An antibody interface with a Bacillus YcxB family protein

How does an antibody grip a surface where oily and aromatic side chains lie among glutamates, small polar groups and exposed backbone? Covering the oily parts is generally favorable, but polar groups that lose their water need new partners. That is the problem posed by this site on a YcxB family protein from the Bacillus subtilis group.

The target sequence, which may be one domain of the protein: MQIVYRKNERLKRKRTYTINPQGIQIKFKNSDTLFQWYKVTAVTEYKRLILMKTSSSQMILIPKRFFTFENELHSFRELVTTYGQAKKLKLQS

The starting antibody Fv: VH: QVQLQESGGGLVQPRGSLKLSCAASGFTFSDDIMNWVRQAPGKGLEWVARILSKNNDYATYYADSVRDRFTISRDDSQSMLYLQMNNLKTEDTGIYYCVRLDPKTFPEYWGQGTTLTVSS VL: DIQLTQSPSSLAVSAGEKVTMNCKSSQNLSLFQFGINLLAWYRQKPGQSPKLLIYWGSTRASGVPDRFTGSGSGTDFTLTISSVQAEDLAVYYCKQMSLVGTFGGGTKLEIK

This is the structural model for those sequences.
């Protein structure tokens, strides 16, 4: 799955995040970088989105609307807890 | 290269206790997720317990069949994995495998197993 | 608790034939938006420890021959061996890739 957004209006730059079994792929300008799951160091869960941080301080926002089927969000929490470095999910409201 | 050697199996009576050990070499033990998996004679595989790395505060997880009777633990300085088994039952009889999961590359390495027999 | 049901419980085929075996989960194991399947396949040859064949539903582990293919999503998963060889005589297990790692009951493959 790809998450695409622009950095700001003046530059109209496009950054693409692809989440796959191997980790988080980030495409930006001339770079294409894979952050394997073990590099995820923090996961914060907000009301409508999940914020992930990596060991290189990259921040990835995942809208919760992407978890549409039963138990998907739970399975995602287990994935990042098992294979990442995040100690626990933090719920913020 | 990667080696996992289980030890400590044997014959134990019901309600007895036994501690299994697994010595690891050939890799950076402290980064890995460690598991115990067992197999009763002539039966399928049953996952028993998991312990995460230091980065996940050594969080532990157990199968319902062994919860409150078994305790998984590790000593990263000695590259050792342990399974303390208390109040043993005949259904705990089987081969116990030490299993390493490398979260970076996902190879799993299995030891040769150690045999536990719980019999009166 | 997630239960994994494997079928058939056993089968026998001739070398060179195609084999398909199934694993059904009591709960969804997929992150559909991400294309992630939390299921693994293992092979246990007689007298040996199990060996990981497939993880993430369809990714072959290092050193696993191309004849082994994992597929499926949701609650239904399949291991296919495209041209069975004598060395493939084994019991095959599926396993969920969660914090609680449940195994299926196994499928025994015999070579005629």
């Amino acid at each position: 799955m790809q998450i695409v957004y622009r950095k700001n209006e003046r530059l109209k730059r496009k950054r693409t995040y692809t989440i796959n079994p191997q980790g988080i792929q980030i495409k930006f300008k001339n770079s294409d970088t894979l952050f394997q799951w073990y590099k995820v160091t923090a996961v914060t869960e907000y009301k409508r989105l999940i914020l992930m941080k990596t060991s290189s301080s990259q921040m990835i926002l995942i809208p919760k609307r992407f978890f549409t089927f039963e138990n998907e969000l739970h399975s995602f929490r287990e994935l990042v807890t098992t294979y990442g470095q995040a100690k626990k999910l933090k719920l913020q409201s | 290269q990667v080696q996992l050697q289980e030890s400590g199996g044997g014959l134990v009576q019901p309600r007895g206790s036994l501690k299994l050990s697994c010595a690891a070499s050939g890799f950076t033990f402290s980064d890995d997720i460690m598991n115990w998996v067992r197999q009763a004679p002539g039966k399928g595989l049953e996952w028993v317990a998991r312990i995460l790395s230091k980065n996940n505060d050594y969080a532990t997880y157990y199968a319902d069949s062994v919860r409150d009777r078994f305790t998984i633990s590790r000593d990263d300085s000695q590259s050792m994995l342990y399974l303390q088994m208390n109040n043993l039952k005949t259904e705990d009889t089987g081969i116990y495998y030490c299993v390493r999961l490398d979260p970076k590359t996902f190879p799993e390495y299995w030891g040769q197993g150690t045999t536990l027999t719980v019999s009166s | 608790d997630i239960q994994l049901t494997q079928s058939p419980s056993s089968l026998a085929v001739s070398a060179g034939e195609k084999v398909t075996m199934n694993c059904k989960s009591s709960q969804n194991l997929s992150l559909f938006q991400f294309g992630i399947n939390l299921l693994a396949w293992y092979r246990q040859k007689p007298g040996q420890s199990p060996k990981l064949l497939i993880y993430w539903g369809s990714t072959r582990a290092s050193g696993v021959p191309d004849r082994f293919t994992g597929s499926g999503s949701g609650t239904d998963f399949t291991l296919t061996i495209s041209s069975v060889q004598a060395e493939d005589l084994a019991v095959y297990y599926c396993k969920q890739m969660s914090l609680v790692g449940t195994f299926g009951g196994g499928t025994k493959l015999e070579i005629k």

None of these antibodies has been made or tested, so all structures and binding effects are predictions. Residues are numbered sequentially along each chain, not by an antibody scheme. Each mutant is built from, and compared with, the working design, meaning the best one so far.

At the start, light-chain CDR-L1 lies across the target's M1, I19, F67 and F76. Heavy-chain CDR-H3 meets the target's Y38 and Y83, while CDR-H2 reaches the end of the helix that carries Y83.

What does light-chain I36→T do in CDR-L1? It is predicted to be strongly deleterious. The isoleucine rests against the target's N20 and P21, whereas the mutant has no reliably modelled binding position. Threonine keeps the branched shape but is shorter and more polar, so it probably covers the proline ring less well.

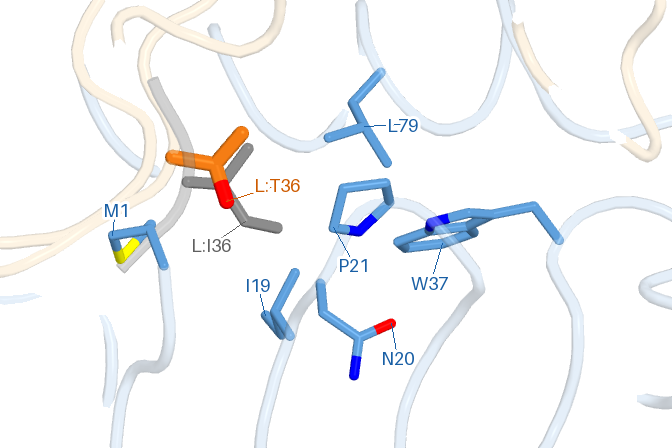
Light-chain I36→T, with the old side chain in gray, the new one in orange, and target residues including I19, N20 and P21 in blue. Dashes in these pictures mark polar contacts in a single prediction; the text counts only contacts that most of the models share.

How does heavy-chain L101→F fare together with light-chain L31→W? This pair is predicted to be highly deleterious. L101, in CDR-H3, touches the target's Y83, and L31, in CDR-L1, nestles against the target's E72, S75 and F76. With both enlarged, the antibody cannot be placed with confidence. Crowding is plausible, but this mutant alone cannot say which ring is responsible.

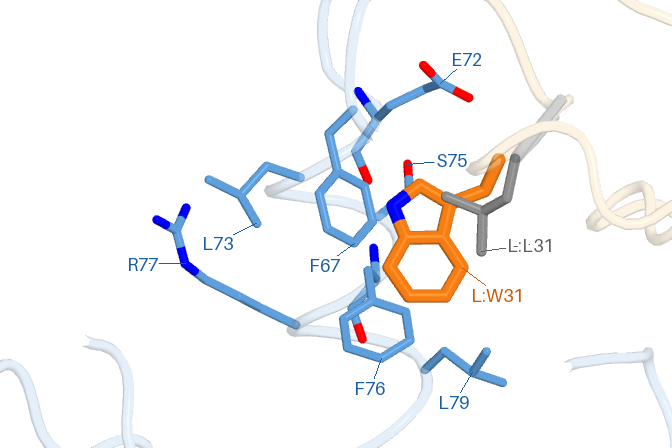
Light-chain L31→W overlaid on the earlier pose, near target E72, S75 and F76.

What about heavy-chain N56→W in CDR-H2? The predicted effect is severely deleterious. Asparagine hydrogen-bonds to the target backbone at T81 and A86, and no convincing complex emerges with tryptophan. A bulky, rigid indole may be unable to present its donor to those backbone groups.

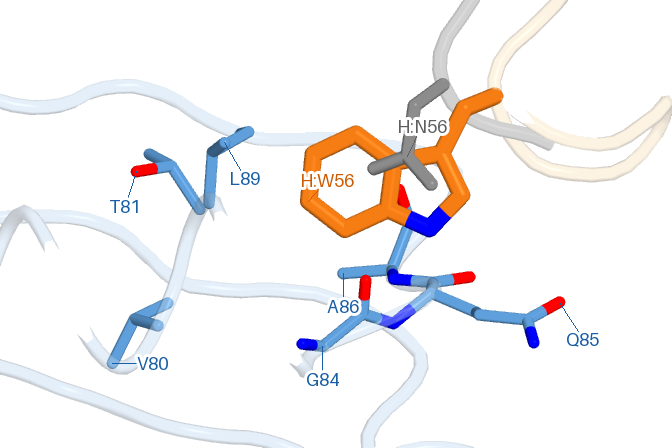
Heavy-chain N56→W beside target T81, G84, Q85 and A86.

Does light-chain S98→T in CDR-L3 make a difference? It is predicted to be neutral, so serine stays. Serine only grazes the target's E78, while threonine's extra methyl allows fuller contact. Elsewhere, the backbone of light-chain M97 gains a hydrogen bond to target Y83, and light-chain Q27 loses its bond to target N71. These changes may roughly cancel.

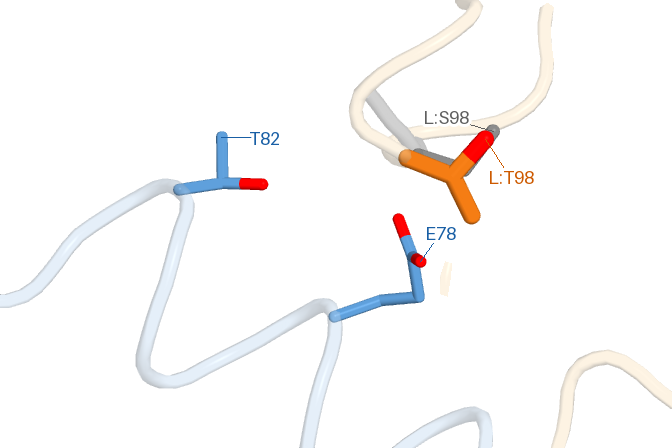
Light-chain S98→T with target E78 and T82.

What follows from light-chain L31→S? The substitution is predicted to be strongly deleterious. Leucine's contacts along the target helix at E72, S75 and F76 give way to an uncertain binding arrangement. A small hydroxyl-bearing side chain probably leaves the phenylalanine poorly covered.

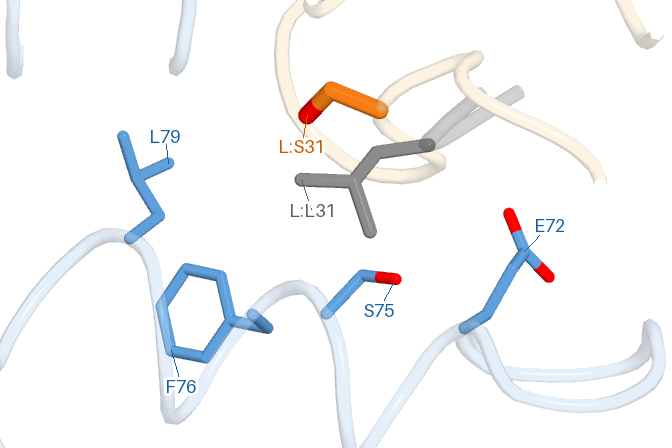
Light-chain L31→S superimposed on the earlier pose, with target E72, S75, F76 and L79.

And heavy-chain L101→F on its own? This is predicted to be deleterious, though less so than the earlier pair. Leucine lies against target Y83, and the phenylalanine mutant yields no dependable structure, so there is no sign of useful ring stacking. The comparison suggests that light-chain L31→W added a penalty of its own.

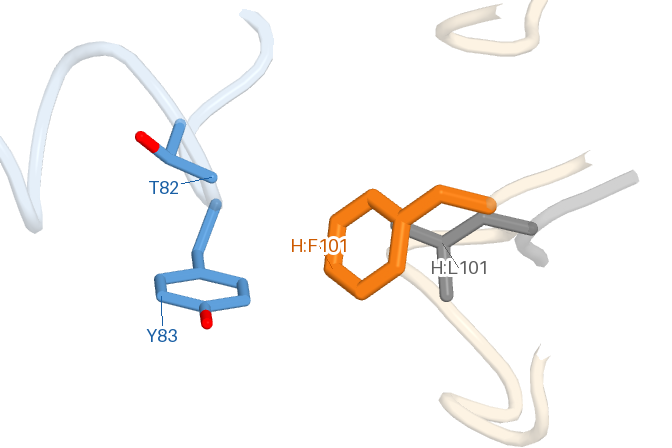
Heavy-chain L101→F next to target T82 and Y83.

What happens when light-chain F34→Y accompanies light-chain S98→R? Together they are predicted to be highly deleterious. F34, in CDR-L1, sits among the target's M1, I19, F67 and F76, while S98 skims target E78. The mutant's placement is unresolved. A hydroxyl could be costly in that oily cluster, or arginine could fit badly despite the nearby negative charge; the effects cannot be separated.

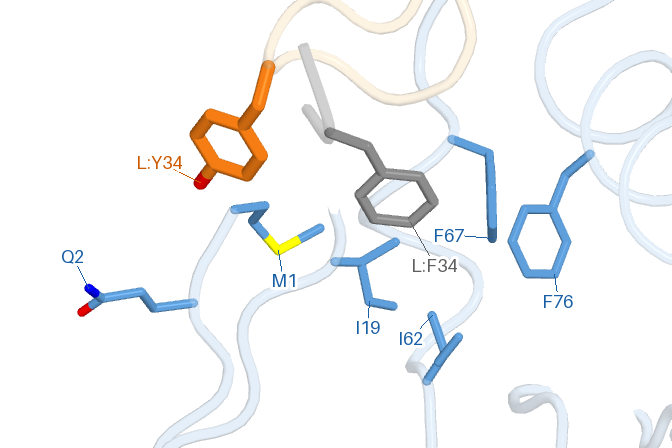
Light-chain F34→Y overlaid on the earlier pose, among target M1, I19, F67 and F76.

How about heavy-chain N56→K with light-chain L38→F? The combination is predicted to be beneficial, and both substitutions enter the working design. Where asparagine bonded to the target backbone at T81 and A86, lysine bonds at T81, T82 and G84 and lies along Q85, A86 and K87. Helix ends like this expose carbonyl oxygens, which suit a flexible, positively charged donor.

In CDR-L1, F38 keeps leucine's contact with target S75 and also reaches L79. Heavy-chain P103 now meets target Y83 and light-chain F34 meets target F66, although light-chain Q27 loses its hydrogen bond to target N71. Either substitution, or both, could account for the gain.

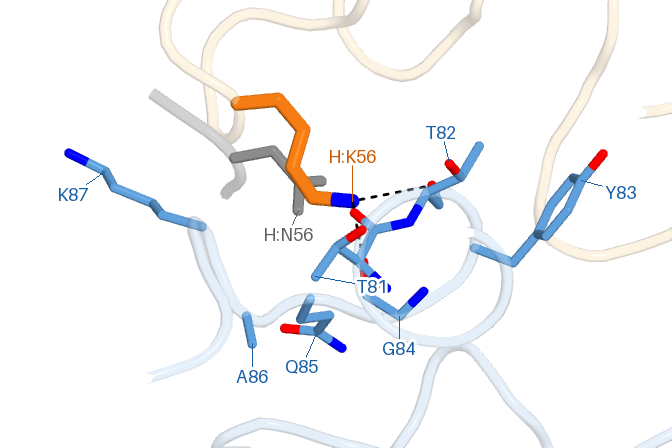
Heavy-chain N56→K with the target stretch from T81 to K87.

What is the effect of heavy-chain K104→V in CDR-H3? The prediction is neutral, and lysine is retained. Both side chains lean on target Y38, and the valine mutant also has a hydrogen bond from its backbone to target Q36. Lysine's charge therefore seems to contribute little here.

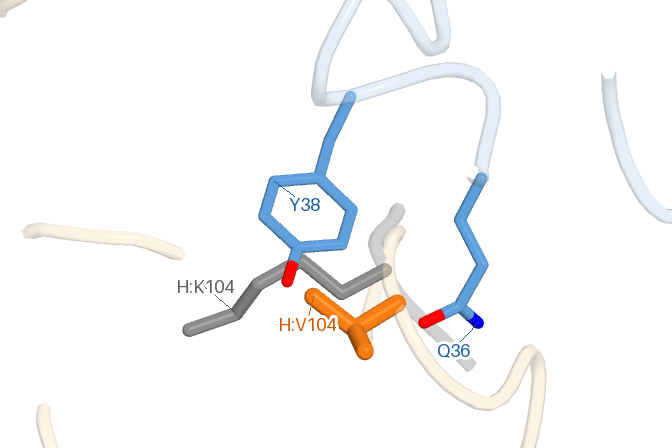
Heavy-chain K104→V beside target Q36 and Y38.

How does the interface respond to heavy-chain I33→R in CDR-H1? This mutant is predicted to be severely deleterious. Isoleucine contacts target T82, but arginine gives no trustworthy model of the complex. A long, charged side chain may be hard to accommodate where a compact nonpolar one sat.

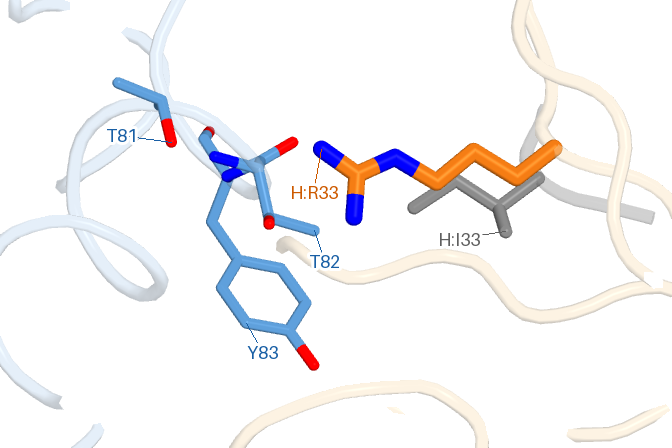
Heavy-chain I33→R placed on the earlier pose, near target T81, T82 and Y83.

What does light-chain L31→G do? It is predicted to be strongly deleterious. In the current working design, this leucine touches the target's F67, E72 and F76; with glycine, the binding geometry is uncertain. Removing the side chain presumably forfeits that packing and may also loosen the loop.

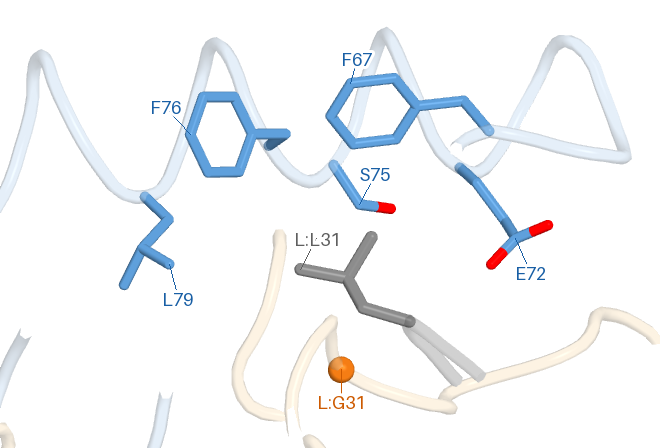
Light-chain L31→G superimposed on the earlier pose, with target F67, E72 and F76.

And light-chain L31→Y? Tyrosine, too, is predicted to be highly deleterious, with no reliable arrangement replacing leucine's fit against target F67, E72 and F76. Since serine, glycine and tyrosine all fare poorly, the position appears to need both nonpolar character and something near leucine's size and shape.

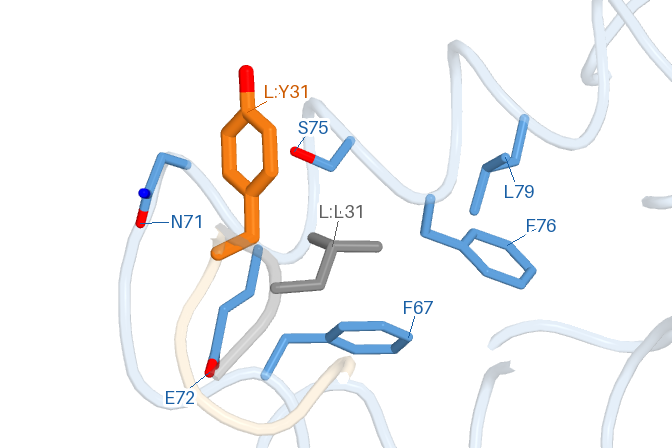
Light-chain L31→Y among target F67, E72, S75 and F76.

What comes of pairing light-chain Q33→A with light-chain F34→G? The predicted result is deleterious. Q33 had rested on target F66, whereas alanine merely brushes E72. F34 had engaged the target's I19, F66, F67 and F76, whereas glycine makes no lasting contact. Neighboring light-chain F32 leaves target F69 for M1, I19 and F67. That shift may partly replace the missing ring, though the cost of each substitution remains unknown.

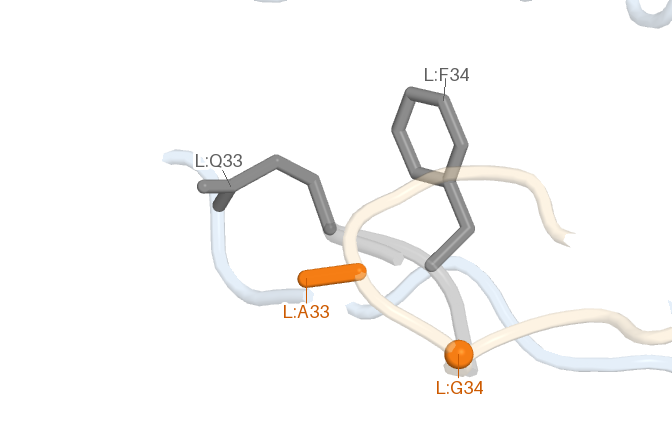
Light-chain Q33→A and F34→G, with the old antibody overlaid on the new pose and no target residue near enough to draw.

How does light-chain S98→L fare? It is predicted to be beneficial and joins the working design. Serine hardly reached target E78, but leucine settles against both E78 and S75. Even polar residues offer carbon surface to pack on, and leucine's longer reach may explain why it helps where threonine was neutral.

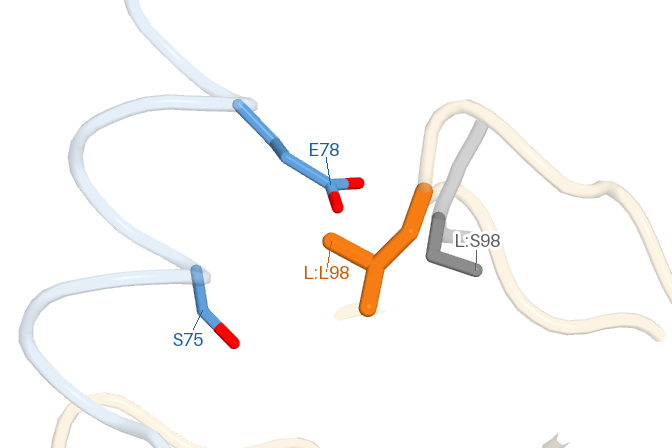
Light-chain S98→L alongside target S75 and E78.

What about heavy-chain F106→Q in CDR-H3? This substitution is predicted to be beneficial and is kept. Glutamine preserves phenylalanine's contact with target Y83 and adds a hydrogen bond to the target backbone at P21, a likely source of the gain. The light chain adjusts too: its I36 picks up target I19, its Q33 loses a backbone hydrogen bond with target M1, and its F34 loses contact with target F76.

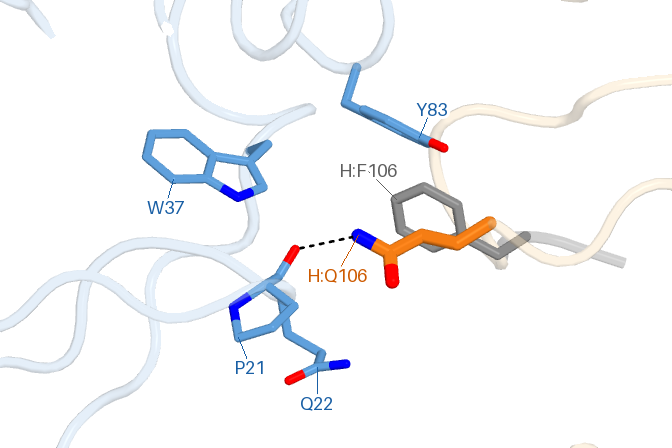
Heavy-chain F106→Q with target P21, Q22, W37 and Y83.

The best design overall carries heavy-chain N56→K and F106→Q with light-chain L38→F and S98→L. It is predicted to be far better than the starting antibody, and its interface is modelled with confidence.

Its sequence: VH: QVQLQESGGGLVQPRGSLKLSCAASGFTFSDDIMNWVRQAPGKGLEWVARILSKNKDYATYYADSVRDRFTISRDDSQSMLYLQMNNLKTEDTGIYYCVRLDPKTQPEYWGQGTTLTVSS VL: DIQLTQSPSSLAVSAGEKVTMNCKSSQNLSLFQFGINFLAWYRQKPGQSPKLLIYWGSTRASGVPDRFTGSGSGTDFTLTISSVQAEDLAVYYCKQMLLVGTFGGGTKLEIK

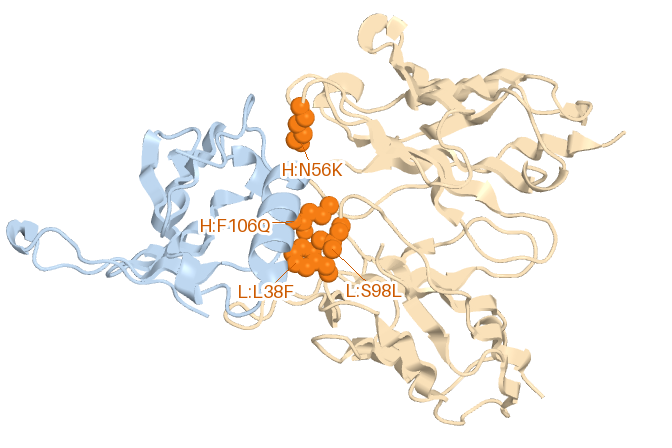
The whole final complex, with the target in pale blue, the antibody in pale orange and the substituted side chains as orange spheres.

So what does this target want? On the light chain, the predictions favor well-fitted nonpolar side chains: leucine at 31 against target F67 and F76, isoleucine at 36 over target P21, and leucine at 98 along target S75 and E78. Phenylalanines at light-chain 34, in the target's oily cluster, and 38, by target L79, fit this pattern, although both positions were changed only in pairs.

On the heavy chain, the predictions favor aliphatic residues at 33 and 101, against target T82 and Y83, and flexible polar side chains that reach target backbone. These are glutamine at 106 and, with light-chain F38 alongside, lysine at 56. Heavy-chain 104 accepts either lysine or valine.

The changes they disfavor are tiny or aromatic residues at light-chain 31, threonine at light-chain 36, and stripping the side chains from light-chain 33 and 34 together, as well as the light-chain Y34 and R98 pair. On the heavy chain, they argue against arginine at 33, tryptophan at 56 and phenylalanine at 101.